Researcher: The surface this nanobody covers belongs to an ABC transporter ATPase from Flavobacteriia, and spans parts of several helices, strands and loops.

The target sequence is: MNSQYSNTSPNLPPDSKIWIFQSTRNFNEEEITEIEQKLDSFMREWNAHGTALTGTYAIPYDRFIVVAVDENKAMASGCSIDSMTRQIKLLEEKYNFGLLNRMLVSYKIDEEIITIPLSEFKQKVKANQIPDEASVFHNGITKLSDFEESWESPLHESWVKHLLQVGLN

The starting nanobody is: QVQLQESGGGLVQAGGSLRLSCTTSGFTSELDSVSWFRQAPGEEREFVGRIYSASGITRYADSVKGRFTISRDNAKNTFYLQMNSLKTEDTAVYYCAAIELRTLDWYWGQGTQVTVSS

A model of the two together, with the target as the first chain:
């Protein structure tokens, strides 16, 4: 049933590789159930060149899907990554979450996550329309240690700070 | 240090009720979710239910759906498992587990024994 929890690997090392997929809306109970079922099944069979991969997933804020793999024993191959992406694509085709749209930015104000196009986000930042207390998500990170340090960061301490400096000067 | 502590286990007659508590402390970031698992002697640990911290959405194993309810105390870092209509097959050690949001690490409590007598 929920085999991810019976098959959970030991906690992954900081150099584990990650992929982050964001949704434009929060998942509901039925959607989380399907995501868990599909990813649990996928993780059991996930391999590179016939070698099982040591991976896990999480669903932060009921709005992101994070996949992580420990590459110290076996590295993910191009085919392994394609198979993981295919699972995400199947969910996307059914629910239209926006999981594969790289032109979206998510930020959080008072526990509410807002997702808008990157062009609109840049305009709001330059116009000082994003509150100083906002947090911004960096879904382009590739290592678990970076997820801990910088996936969700205050606006002025994030990847956006370069944009803020250029836009204000 | 990160700690999860279960409490509230004990002996109860079939048809009875029991409430377990899981007190969490020492986390440096928000939790992604808190889950309950159980393990009977000679069996593999099985999922009982989960609550997602952001939404409060709960999920339950089919074997306990309708009888068990997970909740949280907003004033404290405490999560509850309310077990109603208990059956002898619910006898197990019950564990709480949490995923820390920032690290994706799993943390486990030591477990609390629940024994349901006929």
């Amino acid at each position: 049933m929920n085999s991810q929890y019976s098959n959970t690997s030991p906690n992954l090392p900081p150099d584990s590789k990650i992929w982050i997929f964001q949704s434009t809306r929060n998942f509901n109970e039925e959607e989380i159930t399907e995501i868990e079922q599909k990813l649990d099944s996928f993780m059991r069979e996930w391999n590179a060149h016939g070698t099982a991969l040591t991976g896990t997933y999480a669903i932060p804020y009921d709005r992101f899907i994070v996949v992580a793999v420990d590459e110290n024993k076996a590295m993910a191959s191009g085919c392994s990554i394609d198979s993981m992406t295919r699972q995400i694509k199947l969910l996307e085709e059914k629910y239209n979450f926006g999981l594969l749209n790289r032109m979206l930015v998510s930020y959080k104000i008072d526990e509410e996550i807002i997702t808008i196009p990157l062009s609109e986000f840049k305009q709001k930042v330059k116009a000082n329309q994003i509150p100083d207390e906002a947090s911004v998500f960096h879904n382009g990170i590739t290592k678990l240690s970076d997820f801990e340090e910088s996936w969700e960061s205050p606006l002025h301490e994030s990847w956006v700070k370069h944009l803020l400096q250029v836009g204000l000067n | 240090q990160v700690q999860l502590q279960e409490s509230g286990g004990g002996l109860v007659q079939a048809g009875g009720s029991l409430r377990l508590s899981c007190t969490t402390s020492g986390f440096t970031s928000e939790l992604d979710s808190v889950s309950w698992f159980r393990q009977a002697p000679g069996e593999e640990r099985e999922f009982v239910g989960r609550i997602y911290s952001a939404s409060g959405i709960t999920r339950y194993a089919d074997s306990v759906k309708g009888r068990f309810t997970i909740s949280r105390d907003n004033a404290k870092n405490t999560f509850y498992l309310q077990m109603n209509s208990l059956k002898t097959e619910d006898t197990a050690v019950y564990y709480c587990a949490a995923i820390e949001l920032r690290t994706l690490d799993w943390y486990w409590g030591q477990g609390t024994q629940v024994t349901v007598s006929s």

What is that surface like?

Modeller: It mixes acidic target residues, such as E36, D62 and E152, with nonpolar and aromatic ones, such as I32, Y61 and L144. All structures and binding outcomes here are computed predictions, not assay measurements. Residues are numbered sequentially along each chain, without an antibody scheme.

Researcher: What does R102E do in the binder's CDR3?

Modeller: Predicted affinity falls sharply, so the parent sequence stays. Binder R102 rests against target E152 and hydrogen bonds to its backbone. The variant cannot be placed reliably, but a negative charge is plausibly repelled by the target's nearby glutamates.

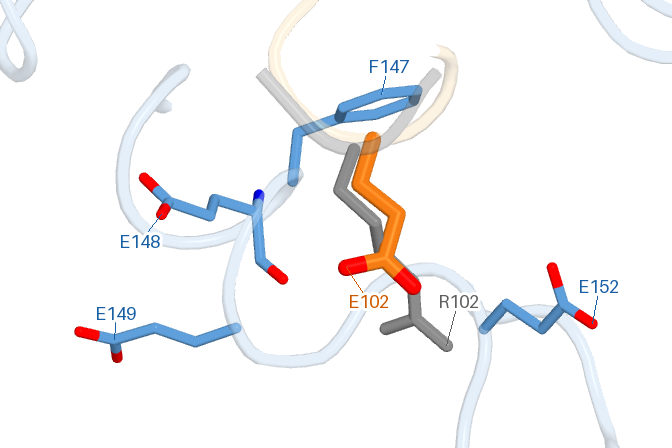
R102E overlaid on the parent's pose, with the old side chain gray, the new one orange, and target F147, E148, E149 and E152 blue. Only one of the repeated predictions is pictured each time, with dashes for its possible hydrogen bonds; the text follows the consensus of the predictions, so the two can differ.

Researcher: And L104I, in the same loop?

Modeller: This variant is predicted to bind more tightly and becomes the parent sequence. Isoleucine keeps leucine's contacts with target L144 and F147 and adds A58 and V66, although binder L101 loses target P60. Branching closer to the backbone seems to fit this nonpolar patch better.

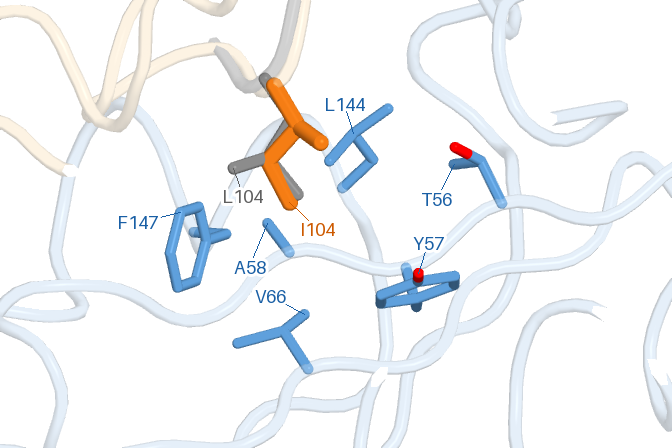
L104I among target T56, Y57, A58, V66, L144 and F147.

Researcher: What about the opposite swap in CDR2, I57L?

Modeller: Predicted affinity is about the same, and I57 stays. Leucine still meets target N28 and E29 but loses I32. Elsewhere, binder L101 regains target P60 and binder W108 reaches target N7, which may offset that loss.

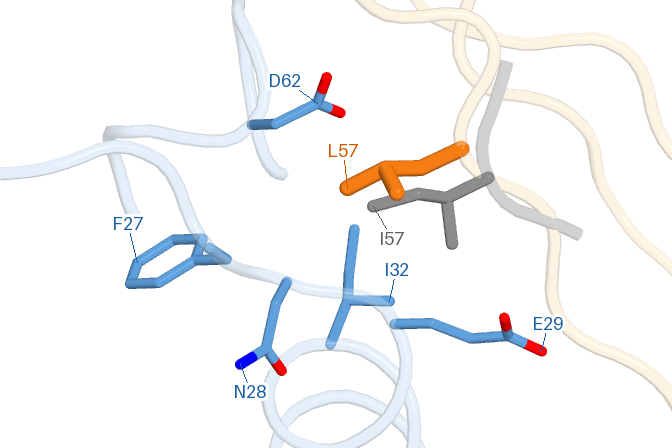
I57L beside target N28, E29 and I32.

Researcher: How does R102L fare in CDR3?

Modeller: It is predicted to destabilize the complex greatly and is dropped. In the parent, arginine hydrogen bonds to the backbone of target E148 and E152. Leucine instead lies against target E148 and W151, and the binder shifts position. Its side chain cannot form hydrogen bonds, and nonpolar contact is apparently a poor substitute.

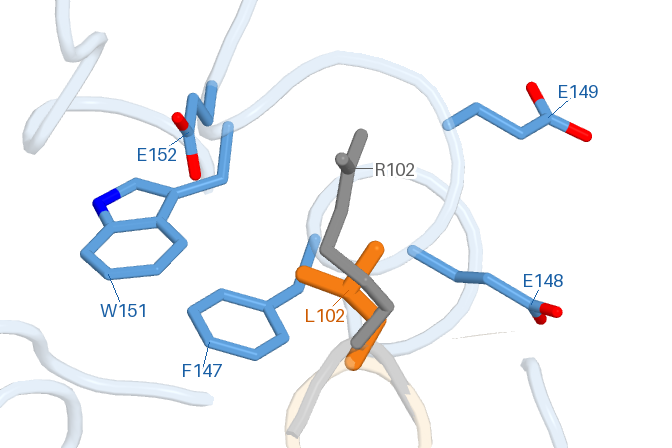
R102L with target E148, W151 and E152.

Researcher: What happens with Y52T in CDR2?

Modeller: The variant is predicted to bind far more weakly, so the parent sequence stands. Tyrosine contacts target I32, E36, I59 and D62, and hydrogen bonds to E36. The threonine variant has no dependable modelled arrangement, but so short a side chain probably cannot span those residues.

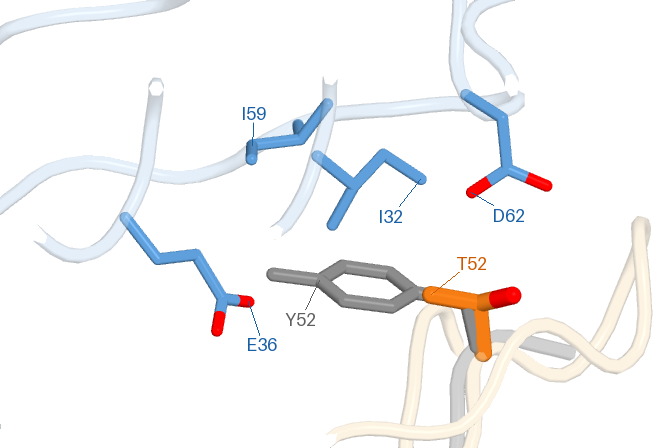
Y52T overlaid on the parent's pose, with target I32, E36, I59 and D62.

Researcher: And I99Q, near the start of CDR3?

Modeller: Predicted affinity rises, and the mutation joins L104I in the parent sequence. Isoleucine has no consistent contact with the target, whereas glutamine reaches target A58. Binder I104 loses target V66, but the longer, polar side chain at 99 appears to more than make up for it.

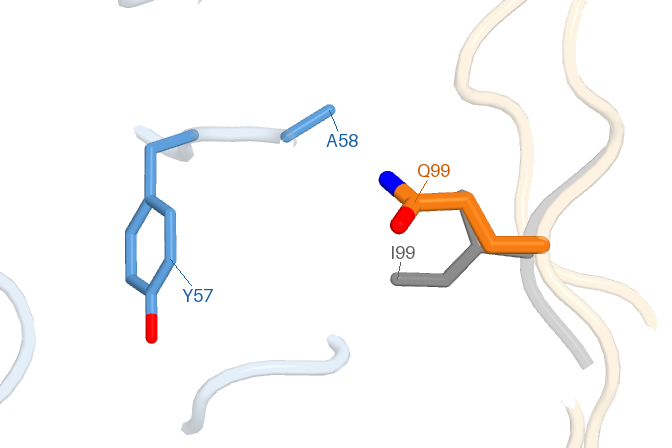
I99Q next to target Y57 and A58.

Researcher: What does L101V do, two residues along?

Modeller: It is predicted to bind more weakly, and leucine stays. Both side chains touch target Y61, and the variant even adds a hydrogen bond from binder D32 to that residue's backbone. The contacts don't explain the loss, though the smaller valine may bury less surface.

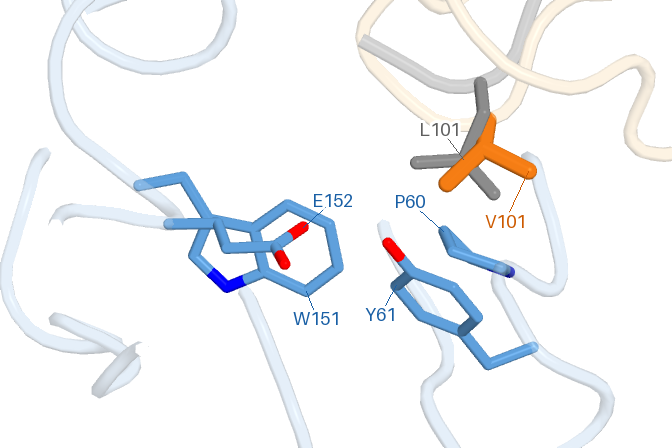
L101V with target P60, Y61, W151 and E152.

Researcher: How about W106S, toward the end of CDR3?

Modeller: Predicted affinity decreases steeply, so tryptophan is kept. It sits against target T8, hydrogen bonds to the backbone of target N7, and uses its own backbone to bond to target N11. Serine only grazes target S9 and N11.

Elsewhere, binder I104 trades target F147 for T56, and binder D32 comes close to the like charge of target D62. Losing the large ring's hold on the target's N-terminal stretch is the likeliest cause.

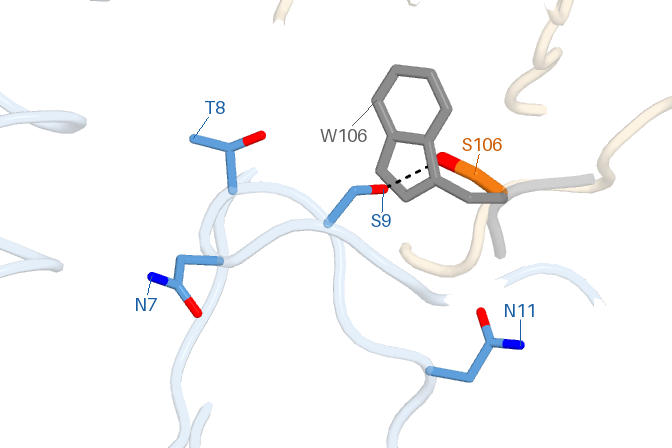
W106S beside target N7, T8, S9 and N11.

Researcher: What comes of Y52R in CDR2?

Modeller: It is predicted to stabilize the complex greatly and enters the parent sequence. Arginine keeps tyrosine's contacts with target I32 and I59. Where tyrosine offers a hydrogen bond to target E36, arginine forms salt bridges with both E36 and D62 and hydrogen bonds to the backbone of I59. Binder D32 also gains target A58 and I59, and binder L101 regains target P60.

A long side chain with a positive tip seems well matched to a nonpolar patch flanked by acids.

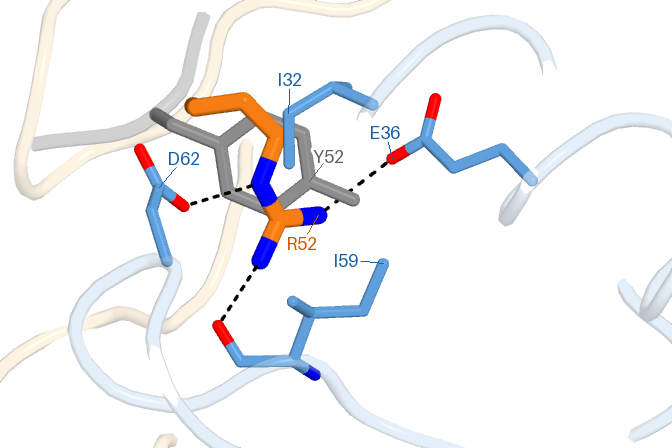
Y52R among target I32, E36, I59 and D62.

Researcher: And D105R in CDR3?

Modeller: There is little change in predicted affinity, so D105 stays. Either residue leans on target N11, while binder I104 loses target T56 in the variant. That asparagine is uncharged, which may be why reversing the charge matters so little.

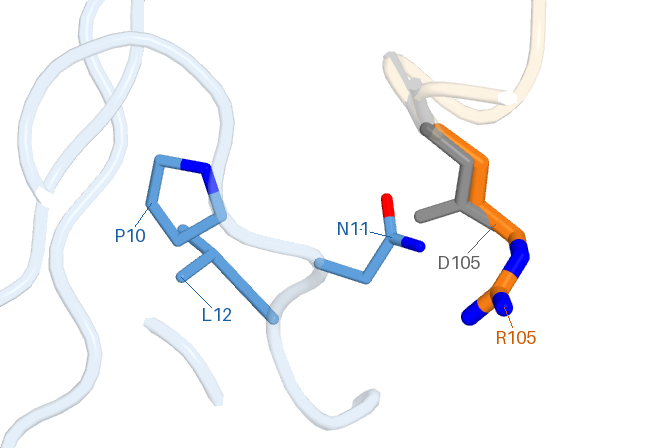
D105R near target P10, N11 and L12.

Researcher: What about D105N?

Modeller: Predicted affinity holds roughly steady, and the mutation is not carried forward. Asparagine keeps the contact with target N11 and adds a hydrogen bond to the backbone of target L12. Such a bond may merely replace one with water, bringing no net gain.

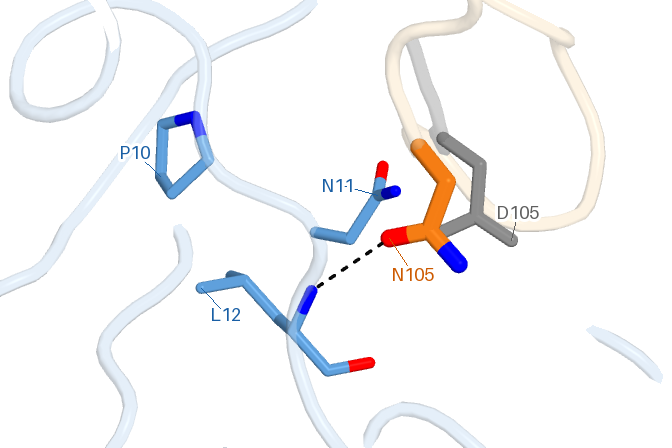
D105N with target P10, N11 and L12.

Researcher: How does S55H do in CDR2?

Modeller: It is predicted to bind about as tightly as the parent sequence, which stays. Like serine, histidine hydrogen bonds to target D62 through both backbone and side chain, and it also nestles against target N26 and D62. However, binder D32 loses target A58 and I59, and binder R52 loses its close packing with D62, so the changes may cancel.

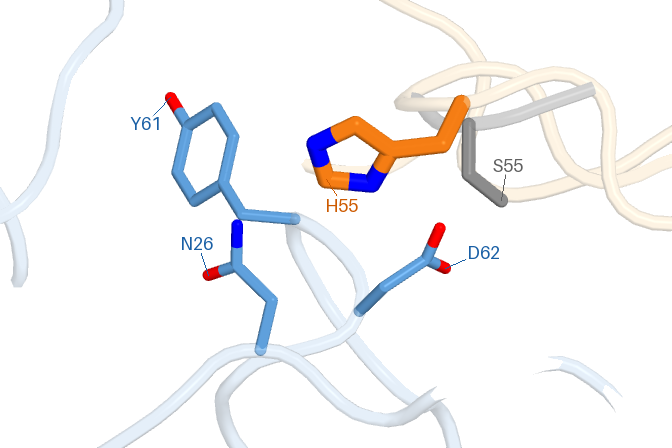
S55H beside target N26, Y61 and D62.

Researcher: What is the effect of I104N in CDR3?

Modeller: Predicted affinity falls a long way, and isoleucine remains. In the current parent it fits against target T56, A58 and L144. The variant's placement is too uncertain to read contacts from. Asparagine is similar in size but polar, and burying its amide in a largely nonpolar patch is probably costly.

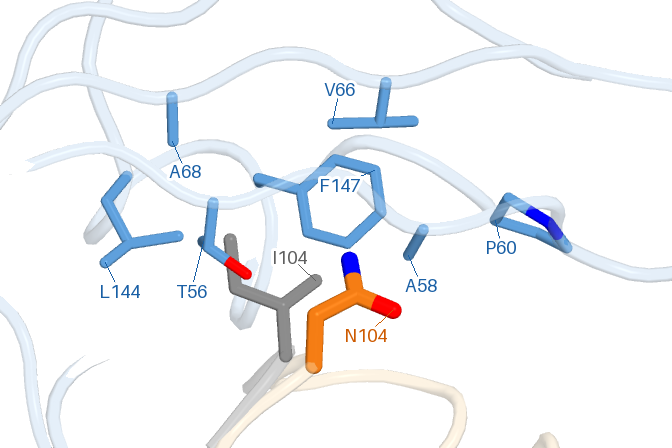
I104N overlaid on the parent's pose, with target T56, A58, V66, L144 and F147.

Researcher: And R102H?

Modeller: Predicted affinity is essentially unchanged, so arginine stays. Here arginine makes a salt bridge with target E152 and a hydrogen bond to its backbone. Histidine contacts target W151 and E152 and still hydrogen bonds to E152. Taken with the glutamate and leucine variants, this suggests that donating a hydrogen bond matters more than carrying a full positive charge.

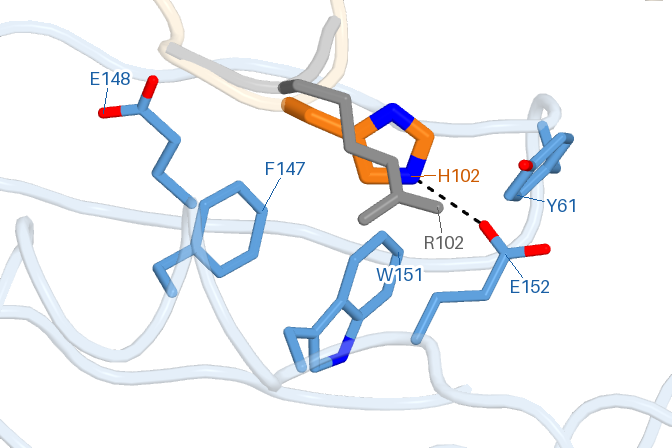
R102H with target E148, W151 and E152.

Researcher: What does D105L do?

Modeller: It is predicted to leave the complex about as stable, and the parent sequence is unchanged. Leucine touches target N11 as aspartate does, while binder I104 exchanges target T56 for V66. Acidic, basic, neutral polar and nonpolar residues all fare alike at 105, so this contact seems to depend little on side-chain chemistry.

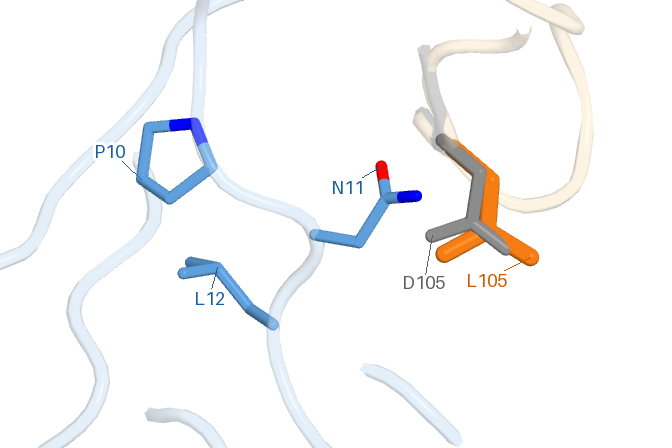
D105L next to target P10, N11 and L12.

Researcher: How about R52Q in CDR2?

Modeller: Predicted affinity decreases, and arginine is retained. Glutamine touches target D62 and hydrogen bonds to it, but gives up the salt bridges and the contacts with target I32 and I59. Binder D32 also loses target A58 and I59, and binder L101 loses target P60. Being shorter and neutral, glutamine apparently cannot link the two acids.

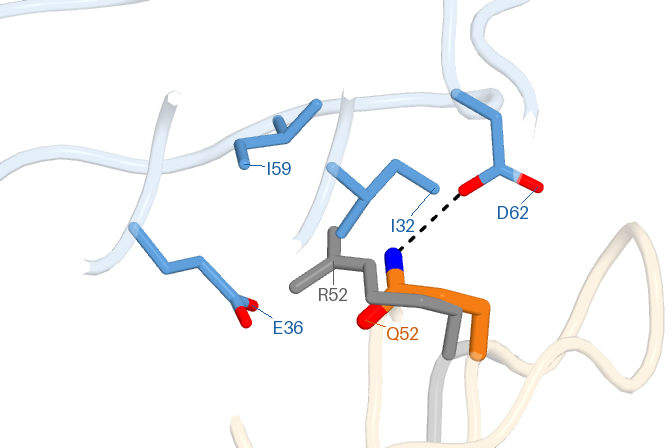
R52Q among target I32, E36, I59 and D62.

Researcher: Which design ranks highest overall?

Modeller: The one carrying Y52R, I99Q and L104I. It is predicted to bind far more tightly than the starting nanobody, and its interface is modelled with confidence.

Its sequence is: QVQLQESGGGLVQAGGSLRLSCTTSGFTSELDSVSWFRQAPGEEREFVGRIRSASGITRYADSVKGRFTISRDNAKNTFYLQMNSLKTEDTAVYYCAAQELRTIDWYWGQGTQVTVSS

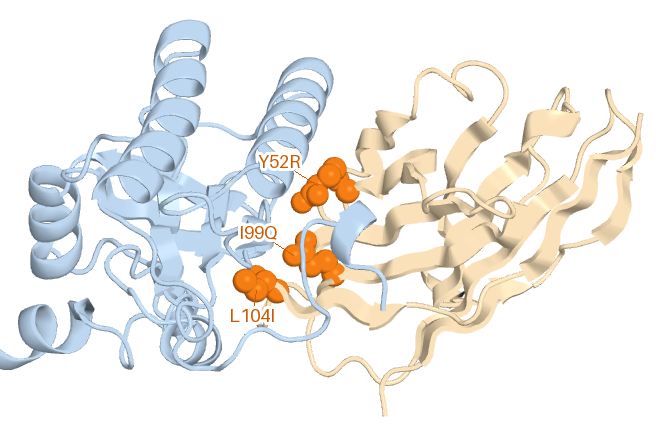
The whole final complex, with the target pale blue, the binder pale orange, and the side chains from Y52R, I99Q and L104I as orange spheres.

Researcher: So what does this target want from a binder?

Modeller: The predictions favor positive charge facing target E36 and D62. Arginine does best of the residues tried at binder position 52, where it bridges both. Binder R50 and R59 also pair with target E36, though no variant tests them.

In the binder's CDR3, they favor isoleucine at 104 for the patch around target A58 and L144, and leucine over valine at 101 against target Y61. They prefer glutamine at 99, which in the final model meets target A58 and the backbone of Y57, and a hydrogen bond donor, arginine or histidine, at 102 facing target E152. Tryptophan is strongly preferred to serine at 106, although it is not among the final model's contacts.

Binder position 105 tolerates varied chemistry, and histidine at 55 or leucine at 57 makes little difference, so an added contact need not raise predicted affinity. What the predictions disfavor is threonine or glutamine in place of arginine at 52, an acidic or purely nonpolar residue at 102, a polar amide at 104, and shrinking the side chain at 101 or 106.